The site on this heavy metal-associated domain-containing protein from Listeria monocytogenes posed a mixed chemical problem. Its largely helical surface set a cluster of glutamates beside an exposed phenylalanine, with lysines and amides nearby, so a binder had to cover nonpolar surface while accommodating charged and polar groups.

Target sequence: MAEKTVYRVDGLSCTNCAGKFEKNVKQLPGVTSATVNFGASRISVEGQTTIEELEEAGAFENLIIRDDQEND

Starting nanobody, numbered sequentially rather than by an antibody scheme: EVQLVESGGGLVQAGGSLRLSCAASGRTDSILAMGWFRQAPGKERTFVARIEFSYDNTYYADSVKGRFTISRDNAKNTVYLQMNSLKPEDTAIYYCAAAARISRYRMKNYWGQGTQVTVSS

The predicted pose of the binder on its target:
């Protein structure tokens, strides 16, 4: 069963940028679904992935991916 | 800082091939991904291809899939764009780009000066 995990996404500045990131994450191996919550600066991911892969998916949008409970 | 130096551009006939190179220097251990973007006259800069460094995953714009291949040196300091079956619509300035983590909470994009690719019919 795919695990659902929420990550904090710093640097989301526009809905177009959020849409690009969401699309890139959906293309990662091991990811079955992904939904960006732009207003909460979060992404919900089902499947198997890592913060490293998520950061690479958002790298050219200058996004920083963190554990949801990580302090700034 | 990261510096990027492109090479390999030029004039080629339609159907031909070119190989672009981009050498990265400086803080290359901070780079998460590198890629190629292009800008045709009067158009916005658009994505062509990228390679992500953790597992060497590659991604392409639909317009170049099957014709262009991005790869990198095992030392991870140089990426290449092999361009086959070139068309006049591929004519553009090609920019190498790198996305790097510059601190725990900051990412930065670095760009080369660009190299002209001209495809004549």
């Amino acid at each position: 069963m795919a695990e659902k995990t929420v990550y904090r996404v710093d640097g989301l500045s526009c809905t177009n940028c959020a849409g690009k990131f969401e699309k890139n994450v959906k293309q990662l191996p091991g990811v079955t679904s992904a939904t960006v919550n732009f207003g909460a600066s979060r992404i919900s991911v089902e499947g198997q992935t890592t913060i490293e892969e998520l950061e690479e998916a958002g790298a050219f949008e200058n996004l920083i991916i963190r554990d949801d409970q990580e302090n700034d | 800082e990261v510096q990027l130096v492109e090479s390999g551009g030029g004039l080629v006939q339609a159907g031909g091939s070119l190989r672009l190179s981009c050498a990265a220097s400086g803080r290359t251990d901070s780079i998460l991904a590198m890629g190629w973007f292009r800008q045709a006259p009067g158009k916005e800069r658009t994505f062509v291809a990228r390679i992500e460094f953790s597992y060497d995953n590659t991604y392409y714009a639909d317009s170049v899939k099957g014709r262009f291949t991005i790869s990198r040196d095992n030392a991870k300091n140089t990426v290449y764009l092999q361009m086959n079956s070139l068309k006049p619509e591929d004519t553009a300035i090609y920019y190498c780009a790198a996305a790097a983590r510059i601190s725990r909470y900051r990412m930065k994009n670095y760009w080369g000066q660009g190299t002209q690719v001209t495809v004549s019919s």

All structures and binding changes described here were predicted by computation, and none was observed experimentally. Each round was compared with the baseline, the best design up to that point.

The first round changed the binder's Ser54 to Phe, and the calculation disfavored it. In CDR2, the serine had hydrogen-bonded to the target's Glu52 and Glu56. The variant could not be placed reliably, so its contacts were unknown, but a bulky ring with no hydroxyl was plausibly a poor partner for those carboxylates. The starting design remained the baseline.

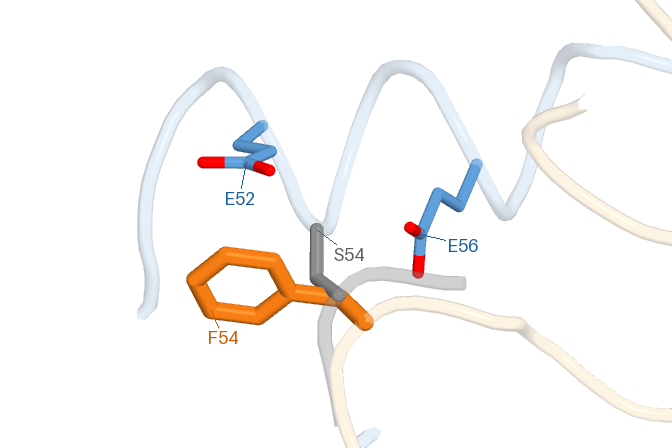
Ser54 to Phe near the target's Glu52 and Glu56, with the old side chain in gray, the new one in orange and target residues in blue. These views use one predicted model apiece and draw its polar contacts as dashes; the text follows the consensus of the predictions, so the two can differ.

Changing Tyr55 to Ser in CDR2 and Arg106 to Ser in CDR3 left the modelled interface about the same. The tyrosine had rested against the target's Glu53, whereas its replacement only grazed Glu56. Position 106 hardly reached the target's Ile64 with either residue, and the binder's Asn57 gained contact with the target's Pro29. Neither long side chain appeared essential, and the baseline stood.

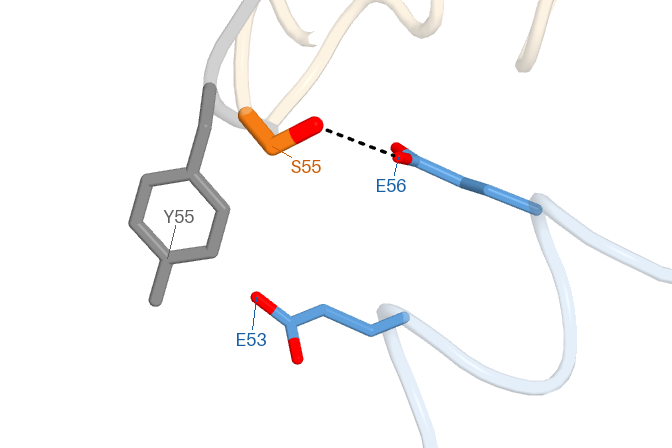
Tyr55 to Ser, shown with the target's Glu53 and Glu56.

The next round paired Tyr59 to Ser with Arg104 to Ser and was computed to be roughly neutral. In CDR2, position 59 traded packing against the target's Gln27 for a hydrogen bond to it. In CDR3, position 104 gave up a salt bridge to the target's Glu70. That bridge may have been worth little, or the changes may have offset each other. Neither edit was kept.

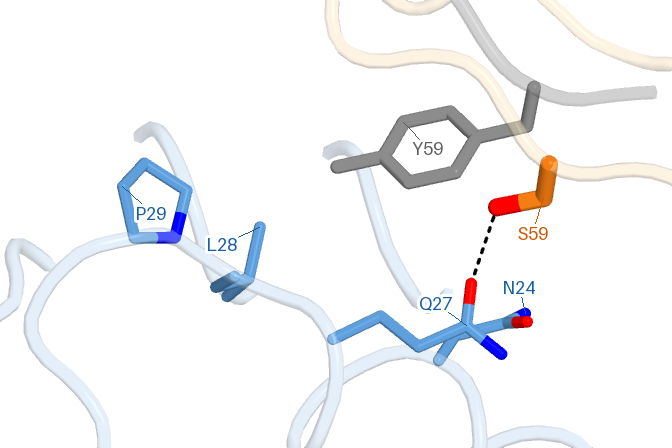
Tyr59 to Ser beside the target's Asn24, Gln27, Leu28 and Pro29.

With Arg50 to Gln in CDR2, the modelled interface improved. The arginine had simply lain against the target's Phe60. Glutamine preserved that contact and added hydrogen bonds to the target's Lys20 and the backbone of Glu56. Elsewhere, the binder's Leu32 settled against the target's Glu55 and Glu56, and the binder's Glu52 bonded to the backbone of Ala57. A neutral amide, able to both donate and accept hydrogen bonds, probably suited a spot near lysine better than another positive charge. This became the baseline.

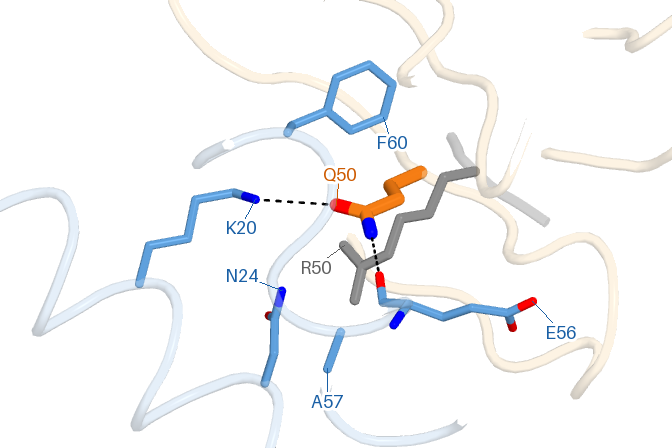
Arg50 to Gln among the target's Lys20, Asn24, Glu56, Ala57 and Phe60.

Ala97 to Val together with Ala98 to Pro, both in CDR3, was computed to be unfavorable. Position 97 still contacted the target's Phe60 and position 98 still only brushed it, but the binder's Leu32 lost the target's Glu55 and Glu56, and Tyr55 lost a hydrogen bond to the target's Thr50. Extra bulk or proline's backbone constraint may have shifted the loops. Both edits were dropped.

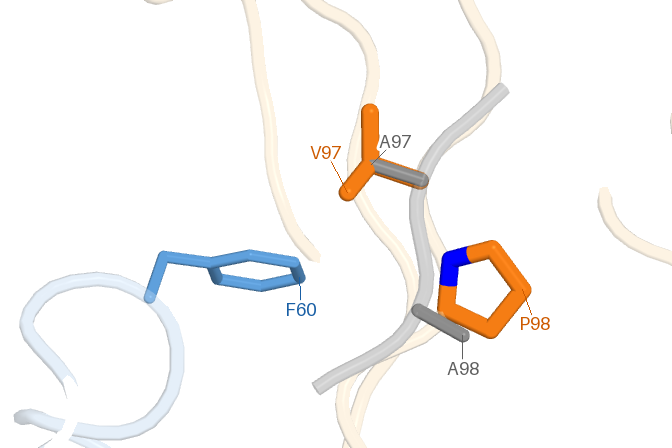
Ala97 to Val and Ala98 to Pro next to the target's Phe60.

The calculation strongly disfavored Ala33 to Ile in CDR1 combined with Lys108 to Tyr in CDR3. The alanine had sat against the target's Phe60, while the lysine had scarcely reached Asn62. No dependable binding geometry emerged. Crowding of Phe60 by isoleucine was a reasonable suspicion, but the edits were not separated, and the baseline was unchanged.

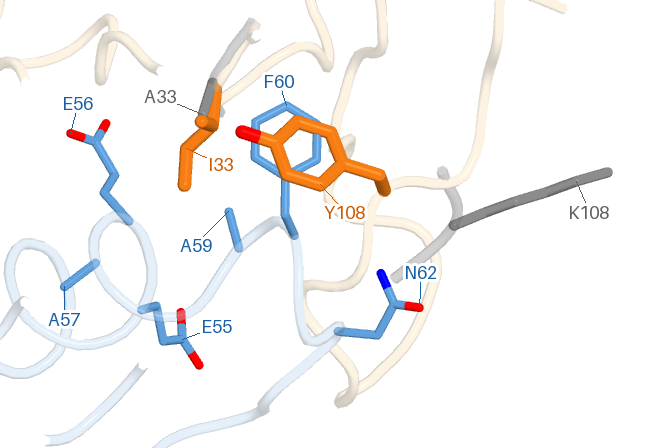
Ala33 to Ile and Lys108 to Tyr, laid onto the earlier design's pose, with target residues including Glu56, Ala59, Phe60 and Asn62.

Met107 to Leu, in CDR3, was favored by the calculation. Both side chains lay against the target's Ala59, Asn62 and Ile64, and the binder's Leu32 lost its contact with Glu56, so the contacts alone did not explain the gain. Branched, less flexible leucine may have fitted this partly nonpolar patch at a smaller conformational cost. It joined Gln50 in the baseline.

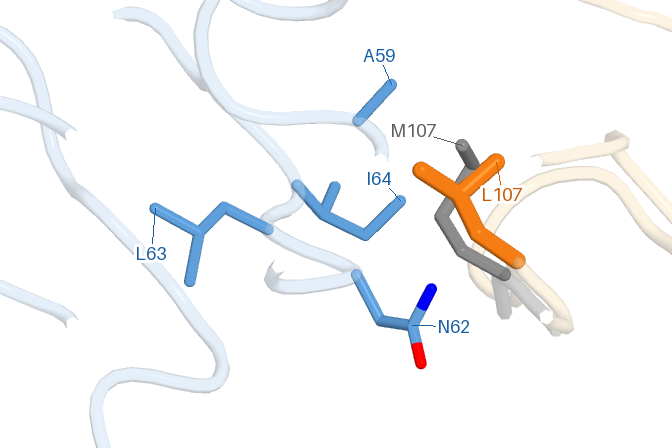
Met107 to Leu against the target's Ala59, Asn62, Leu63 and Ile64.

When the following round changed Leu107 to Ala, the modelled interface deteriorated. Alanine retained the target's Asn62 but no longer reached Ala59 or Ile64, although the binder's Arg101 now met Ile64. The patch seemed to need more hydrocarbon than a methyl group could supply, and leucine stayed.

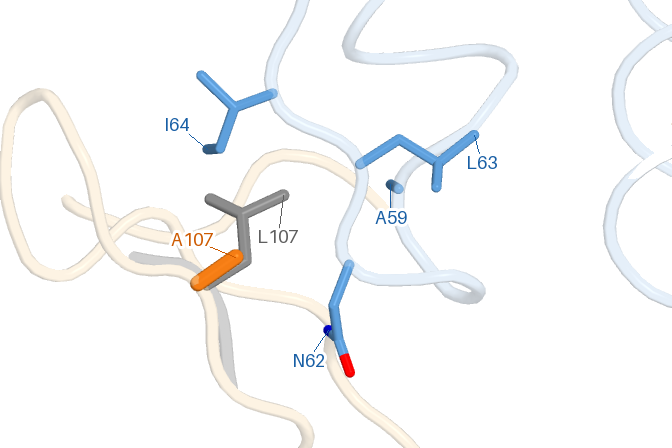
Leu107 to Ala with the target's Ala59, Asn62, Leu63 and Ile64.

The CDR2 pair of Glu52 to Gly and Tyr55 to Arg was computed to be favorable. The binder's glutamate had bonded to the backbone of the target's Ala57, but had also pressed its negative charge close to Glu56. The tyrosine had bonded to the target's Thr50 and Glu56 and leaned on its Glu52 and Glu53. Both replacements made only marginal contact. Meanwhile, the binder's Gln50 gained hydrogen bonds to the target's Asn24 and the Ala57 backbone, and Leu32 regained Glu56. Relieved repulsion and a more positive loop facing an acidic helix were plausible causes, though neither edit could be credited alone. Both entered the baseline.

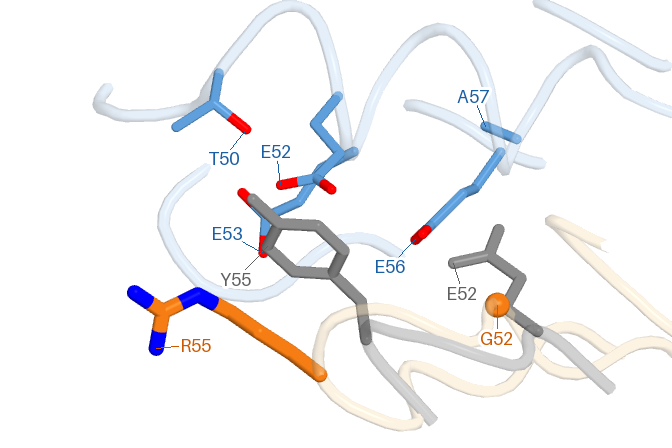
Tyr55 to Arg and Glu52 to Gly near the target's Thr50, Glu52, Glu53, Glu56 and Ala57.

Phe53 to Arg, in the same loop, was disfavored by the calculation. The position kept its backbone hydrogen bond to the target's Glu56, and the binder's Asn57 gained a bond there, but arginine formed no salt bridge. The binder's Leu32 lost the target's Glu56 and Ala59, and Ser54 lost its packing against the target's Glu52. The ring may have supported the neighboring loops, and it was retained.

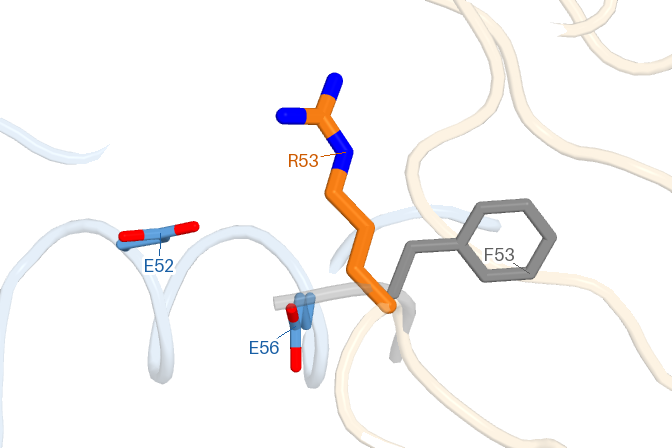
Phe53 to Arg beside the target's Glu52 and Glu56.

The modelled interface also deteriorated when Phe53 to Arg was accompanied by Ser54 to Thr. Threonine preserved the hydrogen bonding to the target's Glu56 and rested on Glu53 instead of Glu52. Arg53 hardly contacted Glu56, and the binder's Leu32 again lost that residue. Since the arginine had been unfavorable alone, this said little about threonine. Neither was adopted.

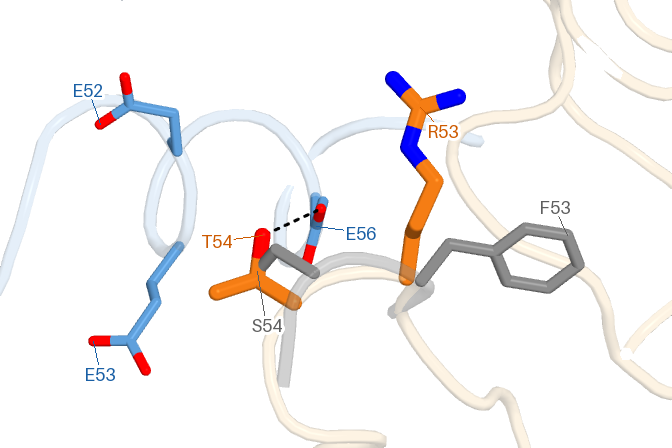
Ser54 to Thr and Phe53 to Arg with the target's Glu52, Glu53 and Glu56.

Phe53 to Arg with Asn57 to Thr was computed to be unfavorable. In CDR2, the asparagine had contacted the target's Leu28 and Pro29 and hydrogen-bonded to Glu53, whereas threonine merely skimmed the surface. Arg53 kept its backbone bond, but the binder's Leu32 lost Glu56 and Ala59, and Tyr60 lost a backbone bond to the target's Gln27. Threonine's share of the decline was uncertain, and the baseline held.

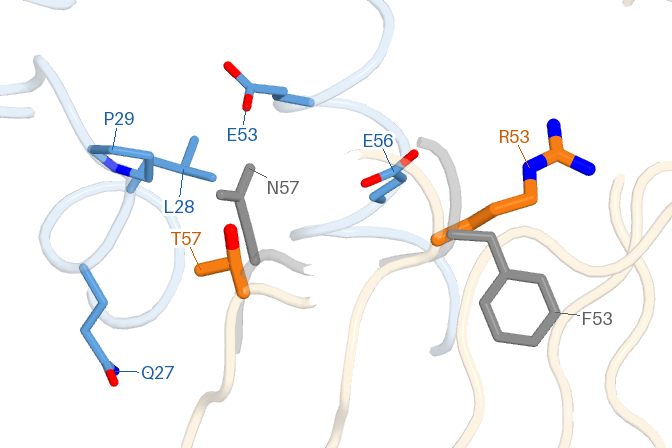
Asn57 to Thr and Phe53 to Arg near the target's Gln27, Leu28, Pro29, Glu53 and Glu56.

Arg106 to Glu made no appreciable difference to the calculation. Either side chain only grazed the target's Ile64, which probably explained why even a charge reversal was tolerated. The baseline kept arginine.

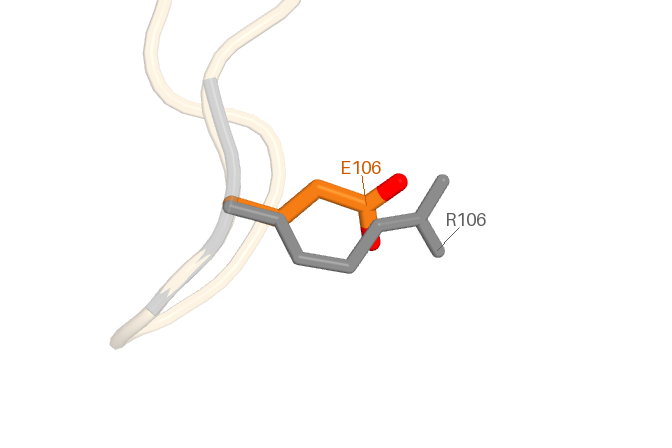
Arg106 to Glu, with no target residue near enough to be drawn.

Asp29 to Ser, in CDR1, was computed to be about neutral. Neither residue made a persistent contact with the target, so removing a negative charge this far from the glutamates apparently offered little. The edit was not carried forward.

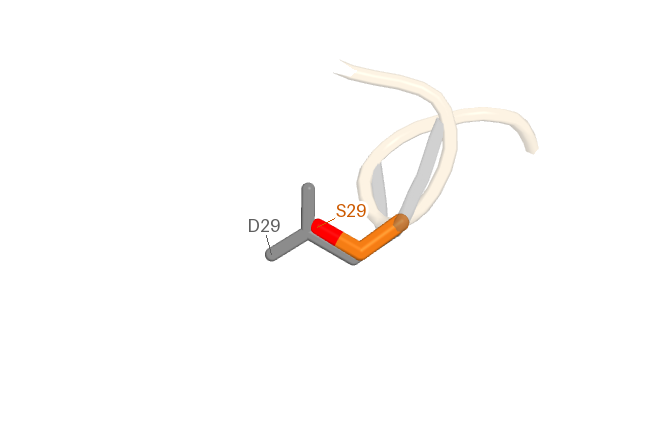
Asp29 to Ser, too far from the target for any of its residues to be drawn.

With Ala99 to Asp in CDR3, the modelled interface deteriorated sharply. Aspartate still lay against the target's Ala59 and Phe60 and even added a hydrogen bond to the Phe60 backbone. However, the binder's Leu32 lost the target's Glu55 and Ala59, and Gln50 lost its bond to Asn24. Burying a larger, charged group against nonpolar surface likely cost more than the new bond returned. Alanine stayed.

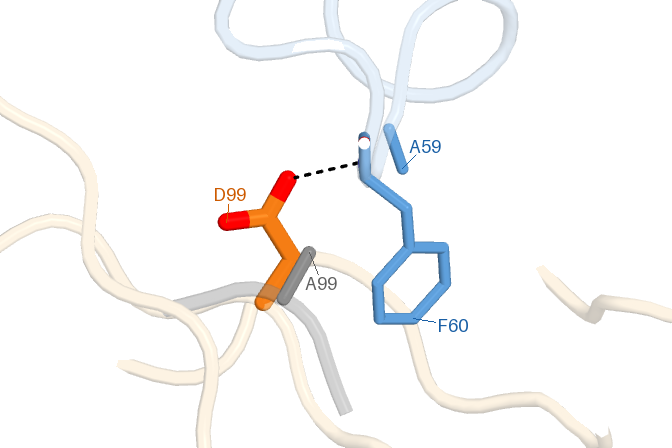
Ala99 to Asp against the target's Ala59 and Phe60.

Gly35 to Tyr, in CDR1, was strongly disfavored by the calculation. Glycine had scarcely touched the target's Phe60, while tyrosine pressed on it and bonded to its backbone, and the binder's Trp111 also made contact. In exchange, the binder's Phe47 and Gln50 both lost the target's Lys20, and Leu32 lost Glu56. The added ring probably took space that Phe60 needed and displaced the target. The edit was discarded.

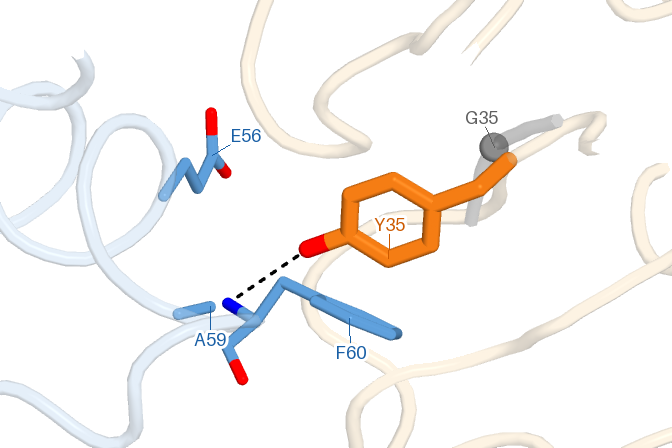
Gly35 to Tyr with the target's Glu56, Ala59 and Phe60.

A round combining Gly35 to Val with Ser54 to Asp was computed to be unfavorable. Valine contacted the target's Phe60, but the binder's Gln50 lost both that ring and the Ala57 backbone. Aspartate gave up serine's hydrogen bonds to the target's Glu56, although the binder's Asn57 and Tyr59 bonded there instead. Crowding at position 35 and charge repulsion at position 54 were both plausible, and neither edit was kept.

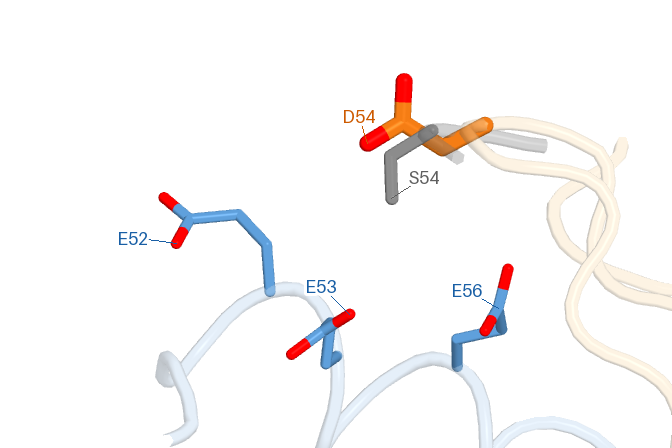
Ser54 to Asp beside the target's Glu52, Glu53 and Glu56.

The calculation disfavored Ala99 to Met. Methionine touched the target's Ala59 and Phe60 as alanine had, but the binder's Gln50 lost Asn24, Leu107 lost Ala59, and Asn109 lost its bond to the Phe60 backbone. Taken with the more damaging aspartate, this suggested that size mattered here and that charge added a further penalty. The baseline was unchanged.

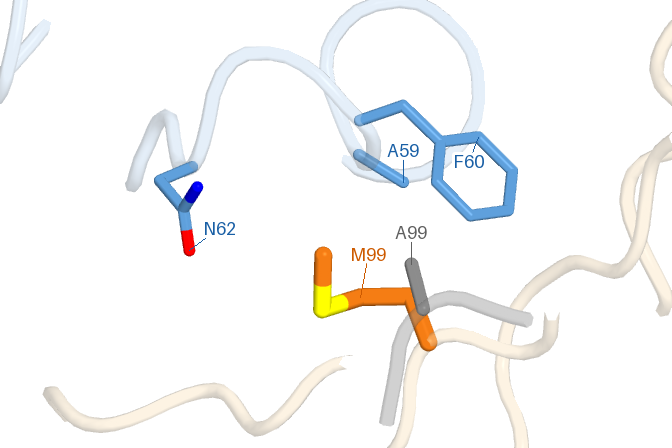
Ala99 to Met near the target's Ala59, Phe60 and Asn62.

Arg101 to Tyr with Tyr105 to Gly, both in CDR3, left the modelled interface essentially level. A hydrogen bond replaced the salt bridge from position 101 to the target's Glu55. Position 105 had only light contact before and after, and the binder's Leu107 lost the target's Ala59. A neutral donor seemed an adequate partner for Glu55, at least in this pairing, but neither edit was adopted.

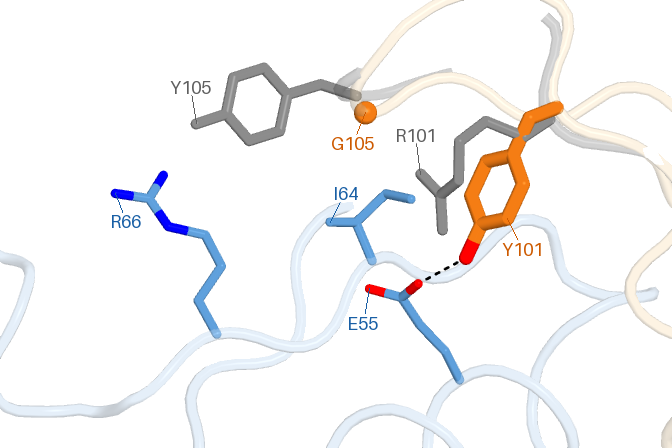
Arg101 to Tyr and Tyr105 to Gly with the target's Glu55, Ile64 and Arg66.

The best design carried Arg50 to Gln, Glu52 to Gly, Tyr55 to Arg and Met107 to Leu. The calculation favored it over the start by a large margin and predicted its interface with confidence.

Final sequence: EVQLVESGGGLVQAGGSLRLSCAASGRTDSILAMGWFRQAPGKERTFVAQIGFSRDNTYYADSVKGRFTISRDNAKNTVYLQMNSLKPEDTAIYYCAAAARISRYRLKNYWGQGTQVTVSS

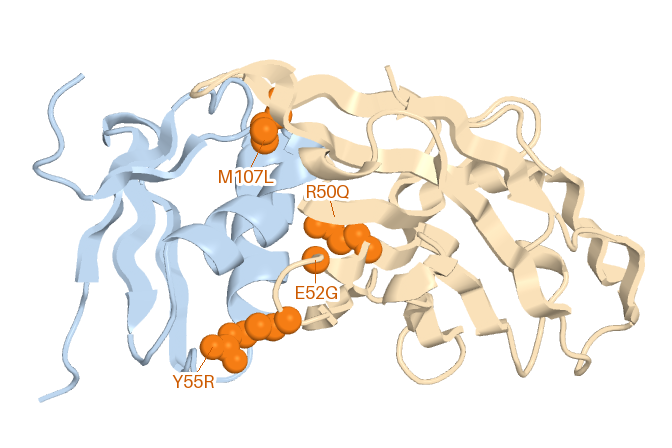
The whole final complex, with the target in pale blue, the binder in pale orange and side chains that differ from the start as orange spheres.

Overall, the predictions favored leaving room for the target's Phe60, which was surrounded by the binder's Phe37, Gln50, Ala97, Ala99 and Asn109. Small residues were preferred nearby, clearly at positions 35 and 99 and more tentatively at 33 and 97, which changed only in pairs. Beside that pocket, the target's Ala59, Asn62 and Ile64 were best matched by a medium-sized hydrophobic side chain, Leu107.

On the polar side, the predictions favored a neutral amide at binder position 50, linking the target's Lys20 and Asn24 with the helix backbone. Facing the glutamates, they favored a small hydroxyl-bearing residue at 54, phenylalanine over arginine at 53, and the pairing of Gly52 with Arg55. Contact of the binder's Leu32 with this helix often diminished in disfavored variants, while positions 29 and 106 offered little leverage. The changes to avoid, as computed, were added bulk or buried charge around the target's Phe60, a large ring at binder position 54, and probably acidic side chains close to the target's Glu56.